Interviewer: The target is the cytotoxic translational repressor of a toxin-antitoxin stability system from Alphaproteobacteria.

Target sequence: MHTVIETPAYLASAKDENVTEEERNEIVSFLASNPDAGDIMAGTGGARKLRFGGRGKGKSGGYRIITFYADEDIPVFLLDIYRKDTQANLSKAERNELRKILTALPQAWRESVSKQVKKLRSRK

Starting nanobody sequence: DVQLQASGGGSVQAGGSLRLSCVASQNISDFIRLGWYRQVPGSQRERVALISAFLTQYAGSVEGRFTISRDNAKNSIYLQMNNLKPEDSAVYYCRALGDDYYWGQGTQVTVSS

Designer: Every structure and effect here is computed, by comparing predicted interfaces, and none is measured.

Interviewer: Numbering sequentially along each chain, do S52T and F54Y, in the binder's CDR2, impair binding?

Designer: No, predicted binding is about the same, and the starting design remains the current lead. Thr52 keeps serine's hydrogen bond to the target's Asp80 and adds some packing there. Tyr54 rests on the target's Leu79 and Leu98, as phenylalanine does. Both preserve the original chemistry.

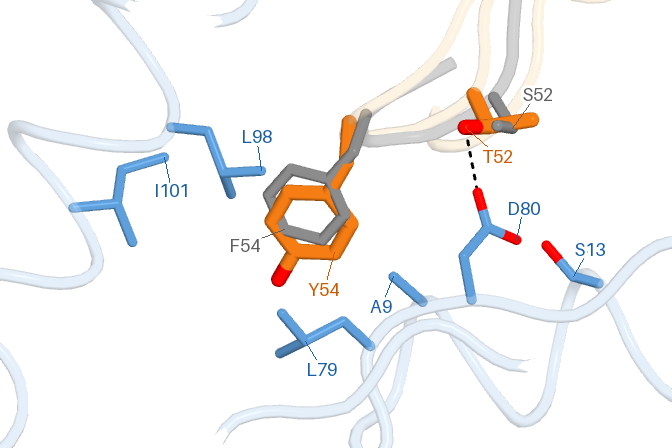
S52T and F54Y near the target's Asp80, Leu79 and Leu98, with old side chains gray, new ones orange and target residues blue. Throughout, dashed lines are the polar contacts of just the one model drawn; the text counts only contacts that most of the models share.

Interviewer: Do Q57R in CDR2 and Y101W in CDR3 compromise recognition of the target?

Designer: Yes, predicted recognition suffers badly. In the current lead, Gln57 lies against the target's Ala88 and Tyr101 hydrogen-bonds to its Asp16. The mutant has no reliable modelled placement, so I can't tell whether the added charge, the bulkier ring or both are responsible.

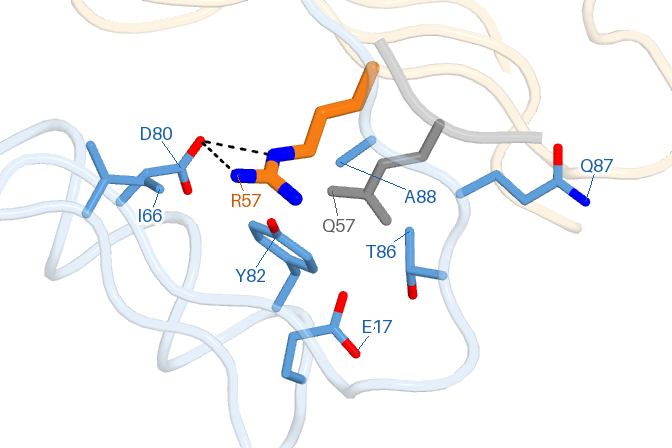
Q57R, with the target's Tyr82, Thr86, Gln87 and Ala88.

Interviewer: Imagine the current lead with only F54L. How would its affinity compare?

Designer: Predicted affinity is comparable, so the current lead stands. Leucine keeps the contact with the target's Leu79 and trades Leu98 for Ile66 and Asp80. This largely hydrophobic patch apparently doesn't need an aromatic ring.

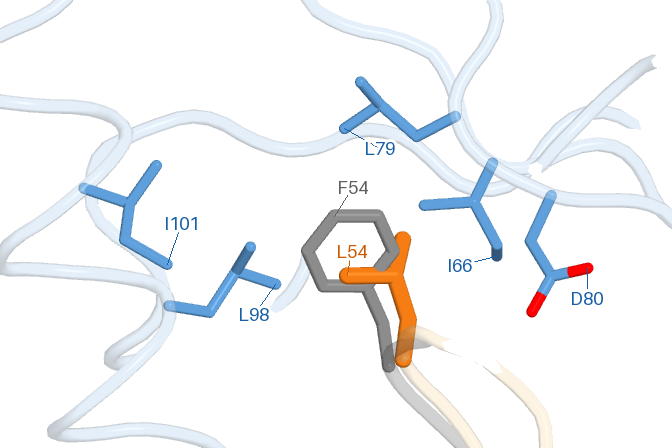
F54L, with the target's Ile66, Leu79, Asp80 and Leu98.

Interviewer: Would you estimate that R33K, in CDR1, improves, impairs or maintains binding?

Designer: It likely impairs binding severely. Arg33 lies along a target helix, touching Ala12, hydrogen-bonding to Ser13 and forming salt bridges with Asp16 and Glu17. With lysine, no convincing complex emerges. Charge alone seems insufficient, perhaps because arginine's broad guanidinium group can engage several partners at once.

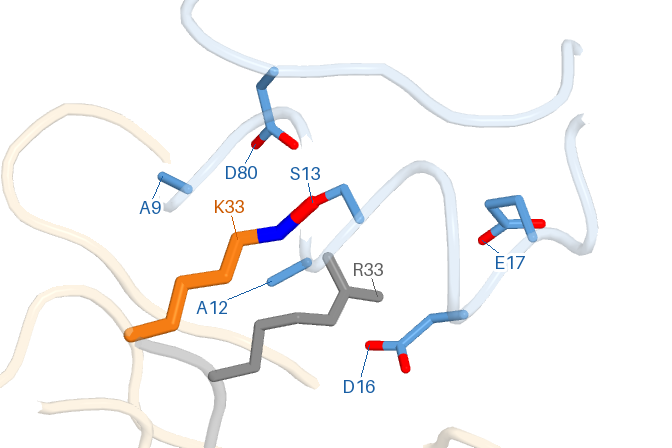
R33K, with the target's Ala12, Ser13, Asp16 and Glu17.

Interviewer: Good or bad for binding: F54R with L55N, both in CDR2?

Designer: Very bad, by prediction. Phe54 covers the target's Leu79 and Leu98, while Leu55 meets its Asp80, Tyr82 and Leu90. The mutant's position on the target is uncertain. Polar side chains probably suit this greasy surface poorly, though I can't separate the mutations.

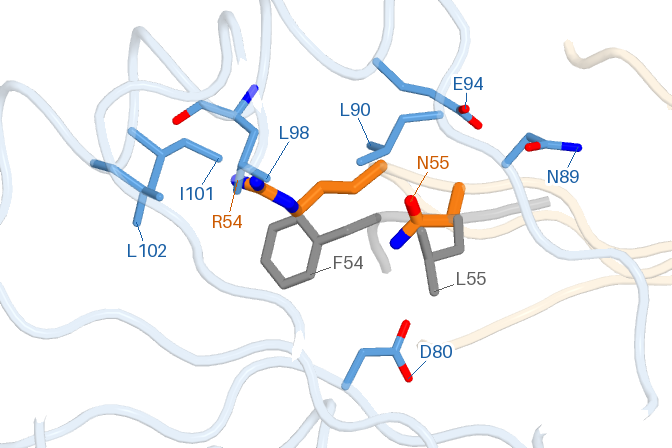
F54R and L55N laid onto the earlier design's pose, with the target's Asp80, Leu90 and Leu98.

Interviewer: Does Q57L impair binding?

Designer: No, it improves predicted binding, and this mutant becomes the current lead. Glutamine touches only the target's Ala88, whereas leucine also reaches Tyr82 and Thr86, whose ring and methyl group plausibly suit a nonpolar neighbor. The binder's Arg33 gives up Ala12 but gains a salt bridge to the target's Asp80 and a hydrogen bond to its Ile81 backbone, so some benefit may be indirect.

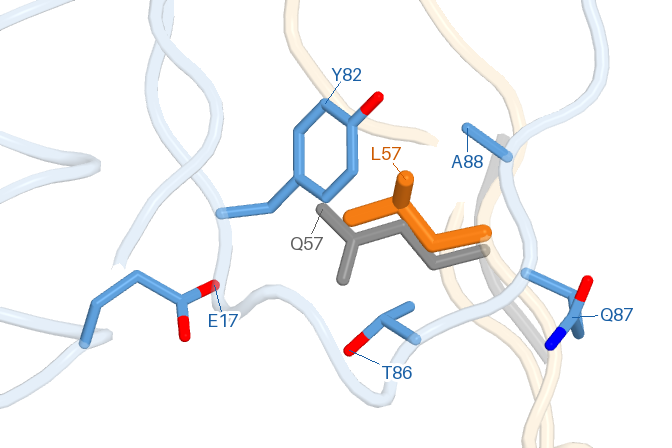
Q57L, with the target's Tyr82, Thr86 and Ala88.

Interviewer: Do L55H and Y101T compromise recognition?

Designer: Yes, predicted recognition is weaker. His55 keeps the target's Tyr82 and touches Asp80, but loses leucine's hydrophobic partners Ile66 and Leu90. Thr101 makes no lasting contact where tyrosine bonds to the target's Asp16. The binder's Tyr58 also loses its backbone hydrogen bond to Gln87. Either mutation could contribute.

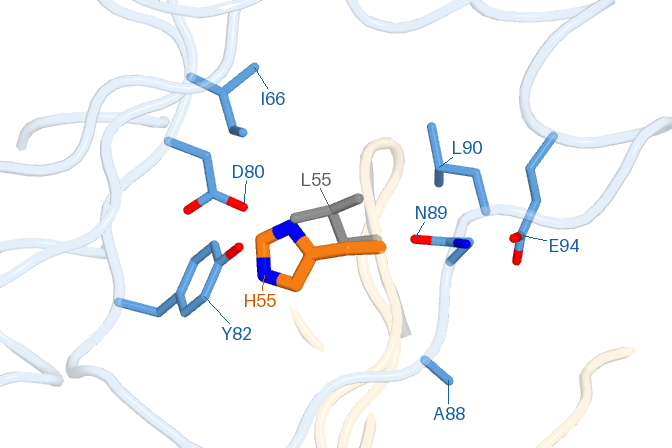
L55H, with the target's Ile66, Asp80, Tyr82 and Leu90.

Interviewer: Suppose the only difference from the current lead is Y101H. How does affinity compare?

Designer: Predicted affinity is lower. Tyr101 both leans on the target's Asp16 and hydrogen-bonds to it, while the shorter histidine only grazes it. The binder's Leu97 also loses the target's Ala12. Tyrosine's reach and hydroxyl seem to matter.

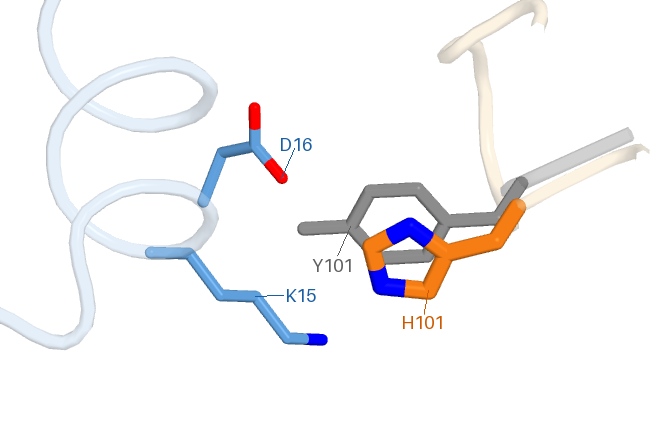
Y101H, with the target's Lys15 and Asp16.

Interviewer: What is your estimate for L50F with Y58H, both in CDR2?

Designer: They likely impair binding. Position 50 is marginal either way, brushing the target's Asp16 as leucine and Glu17 as phenylalanine. His58 retains the backbone hydrogen bond to the target's Gln87 but lacks tyrosine's contact with Asn89. That loss might matter, as might the extra bulk at 50.

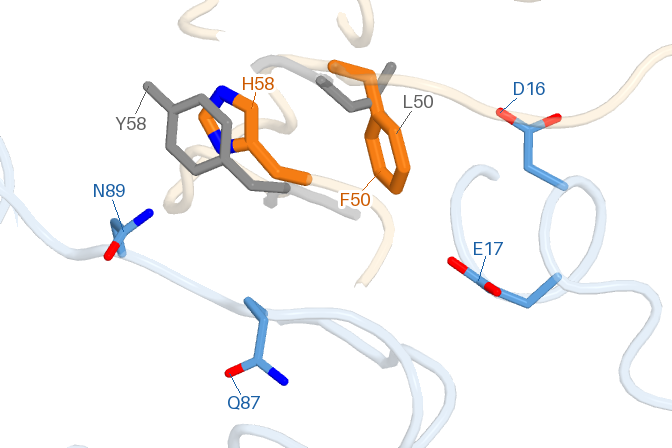
L50F and Y58H, with the target's Asp16, Glu17, Gln87 and Asn89.

Interviewer: Is L97D, in CDR3, good or bad for binding?

Designer: Bad, in the prediction. Leu97 sits against the target's Ala12 and Asp16. Aspartate replaces that packing with a negative charge close to Asp16, which probably repels it. The binder's Arg33 also loses its packing against Ser13 and Asp16.

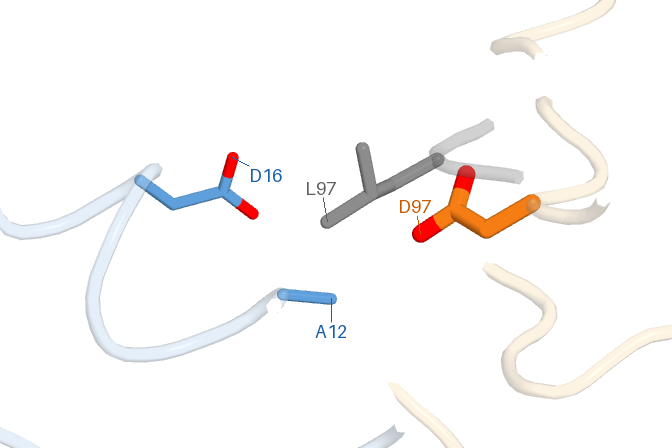
L97D, with the target's Ala12 and Asp16.

Interviewer: Does R33N impair binding?

Designer: Yes, predicted binding drops sharply. In the current lead, Arg33 ties together the target's Ser13, Asp16, Glu17, Asp80 and Ile81, spanning helix and strand. Asparagine, short and neutral, merely skims Ala12. The binder's Leu97 and Tyr101 lose their packing on Asp16 too, suggesting that arginine helps seat its neighbors.

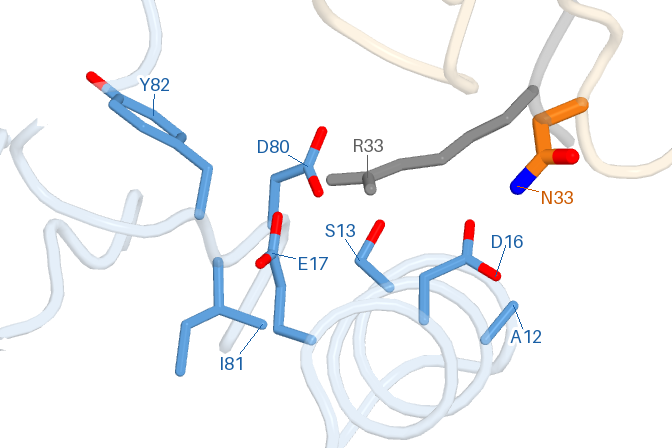
R33N, with the target's Ala12, Ser13, Asp16, Glu17 and Asp80.

Interviewer: Do F54V and T56S, in CDR2, compromise recognition?

Designer: No, predicted recognition improves, and both join Q57L in the current lead. Val54 keeps the target's Leu79 and gives up Leu98, but now touches Asp80 and hydrogen-bonds to it through the binder's backbone. The binder's Ala53 also settles against Asp80. Ser56 preserves threonine's backbone pairing with the target's Asn89 and its hydrogen bond to Glu94. Smaller side chains may let the loop sit closer, but neither mutation earns the credit alone.

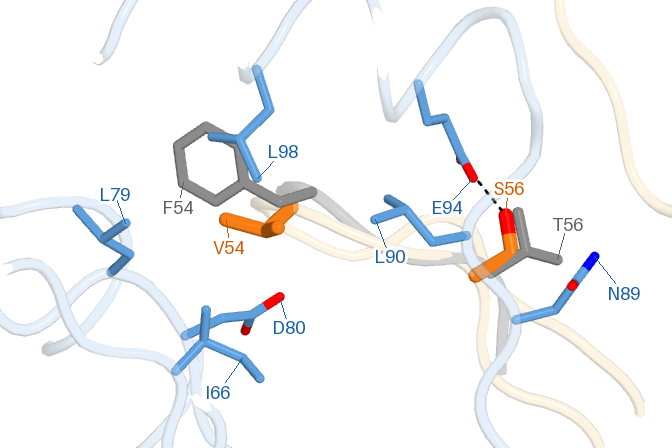
F54V and T56S, with the target's Leu79, Asp80, Asn89, Glu94 and Leu98.

Interviewer: Picture the current lead with A53S and Y58V in CDR2. How would affinity compare?

Designer: Predicted affinity is much lower. Ala53 nestles against the target's Asp80 and bonds to it through the backbone, whereas Ser53 only brushes Leu98. Val58 loses tyrosine's backbone pairing with the target's Gln87 and hardly reaches Thr86. The binder's Val54 loses its bond to Asp80 as well. CDR2 appears to slip out of place, and either mutation could be the cause.

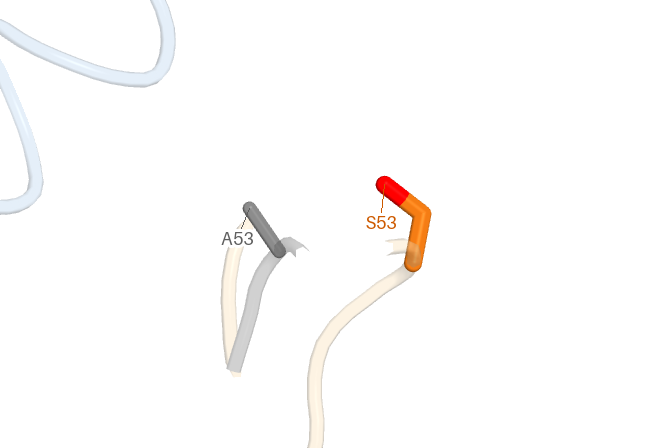
A53S, with the old binder laid onto the new pose.

Interviewer: Would you expect L57M to improve, impair or maintain binding?

Designer: It likely impairs binding greatly. Methionine touches the same target residues as leucine, Tyr82, Thr86 and Ala88, so the local contacts don't explain it. Further along, the binder's Ala53 loses its hold on Asp80 and Val54 loses Leu79. Leucine's branched shape may position the loop better.

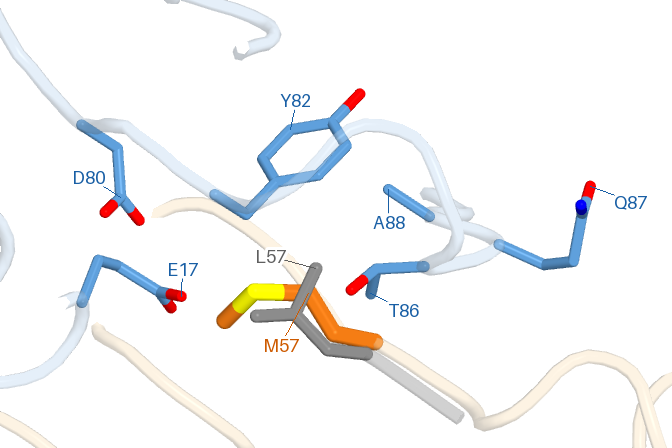
L57M, with the target's Asp80, Tyr82, Thr86 and Ala88.

Interviewer: Good or bad for binding: R33Q?

Designer: Very bad, as modelled, and no trustworthy pose emerges. Glutamine can donate hydrogen bonds but cannot replace arginine's salt bridges to the target's Asp16, Glu17 and Asp80. Taken with lysine and asparagine, this suggests the site needs arginine's charge and shape together.

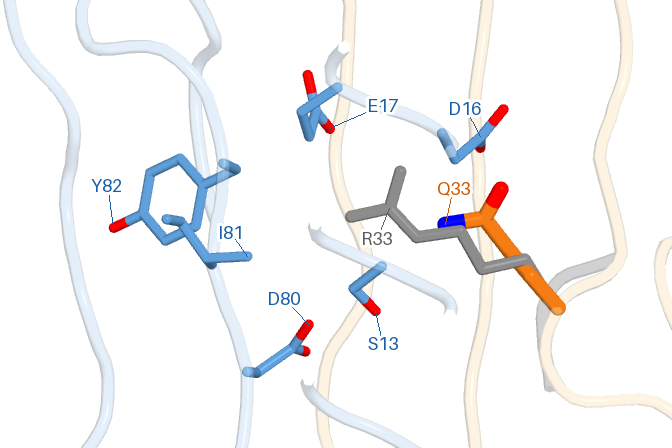
R33Q laid onto the earlier design's pose, with the target's Ser13, Asp16, Glu17 and Asp80.

Interviewer: Does S56A impair binding?

Designer: Yes, predicted binding is weaker. Alanine keeps the backbone pairing with the target's Asn89 but has no hydroxyl for its Glu94. Serine and threonine both supply that hydrogen bond, so its loss is the likely reason.

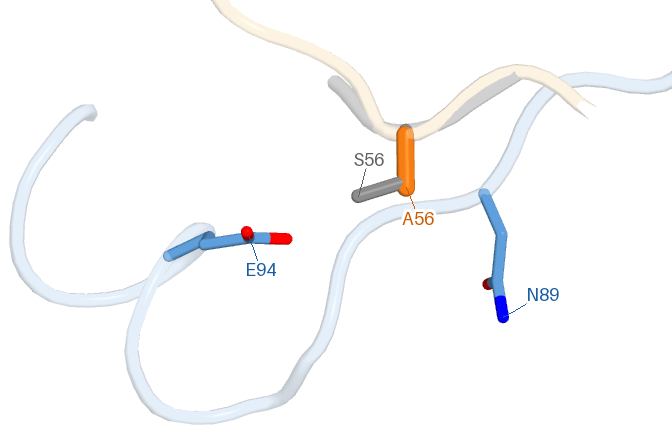
S56A, with the target's Asn89 and Glu94.

Interviewer: Do I32F and L34I, in CDR1, compromise recognition?

Designer: No, predicted recognition improves, and this mutant becomes the current lead. Phe32 keeps isoleucine's contacts with the target's Ala9 and Ala12 and extends to Pro8, where small nonpolar side chains plausibly leave room for a ring. Position 34 has no stable target contact before or after, though it could act indirectly, so the credit remains uncertain. The binder's Ser52 also gains a hydrogen bond to Ser13, and Val54 exchanges Leu79 for Ile66.

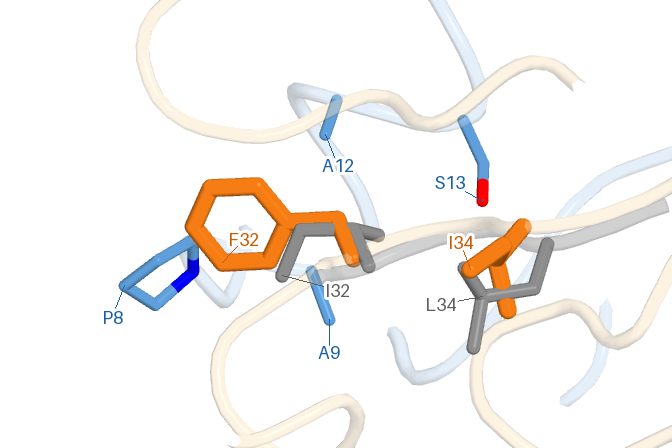
I32F and L34I, with the target's Pro8, Ala9, Ala12 and Ser13.

Interviewer: Which design is best overall?

Designer: That one, carrying I32F, L34I, F54V, T56S and Q57L. It is predicted to bind far better than the starting design, and its interface is modelled with confidence.

Final sequence: DVQLQASGGGSVQAGGSLRLSCVASQNISDFFRIGWYRQVPGSQRERVALISAVLSLYAGSVEGRFTISRDNAKNSIYLQMNNLKPEDSAVYYCRALGDDYYWGQGTQVTVSS

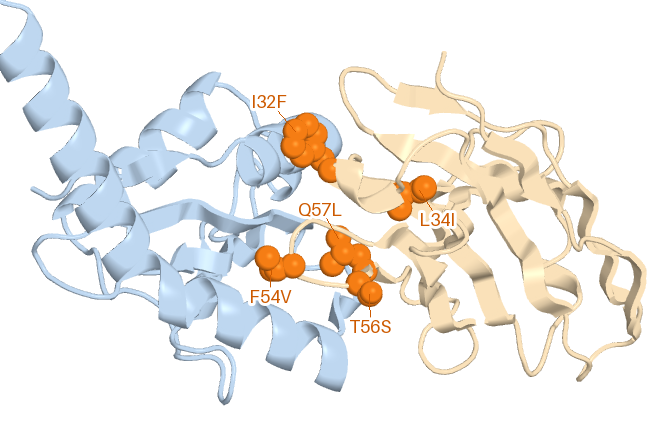
The whole final complex, with the target pale blue, the binder pale orange and side chains that differ from the start as orange spheres.

Interviewer: What does this target want from a binder?

Designer: The predictions favor arginine at binder position 33, linking the target's acidic Asp16, Glu17 and Asp80. Around Asp16, they favor keeping the binder's salt-bridging Arg47 and Arg95, nonpolar Leu97 and hydrogen-bonding Tyr101. The best design also lays a ring at 32 over the target's Pro8, Ala9 and Ala12.

In CDR2, they favor a close fit along the target's strands, with backbone hydrogen bonds from Ala53 and Val54 to Asp80, Ser56 to Asn89 and Tyr58 to Gln87. That goes with small hydroxyl side chains at 52 and 56, a hydrophobic one at 54, and leucines at 55 and 57 against the target's Tyr82.

They argue against replacing Arg33, even with lysine, putting negative charge beside the target's Asp16, shortening Tyr101, removing the hydroxyl at 56 or using methionine at 57. Polar residues at 54 and 55 also look unfavorable, though that evidence comes only from paired mutations.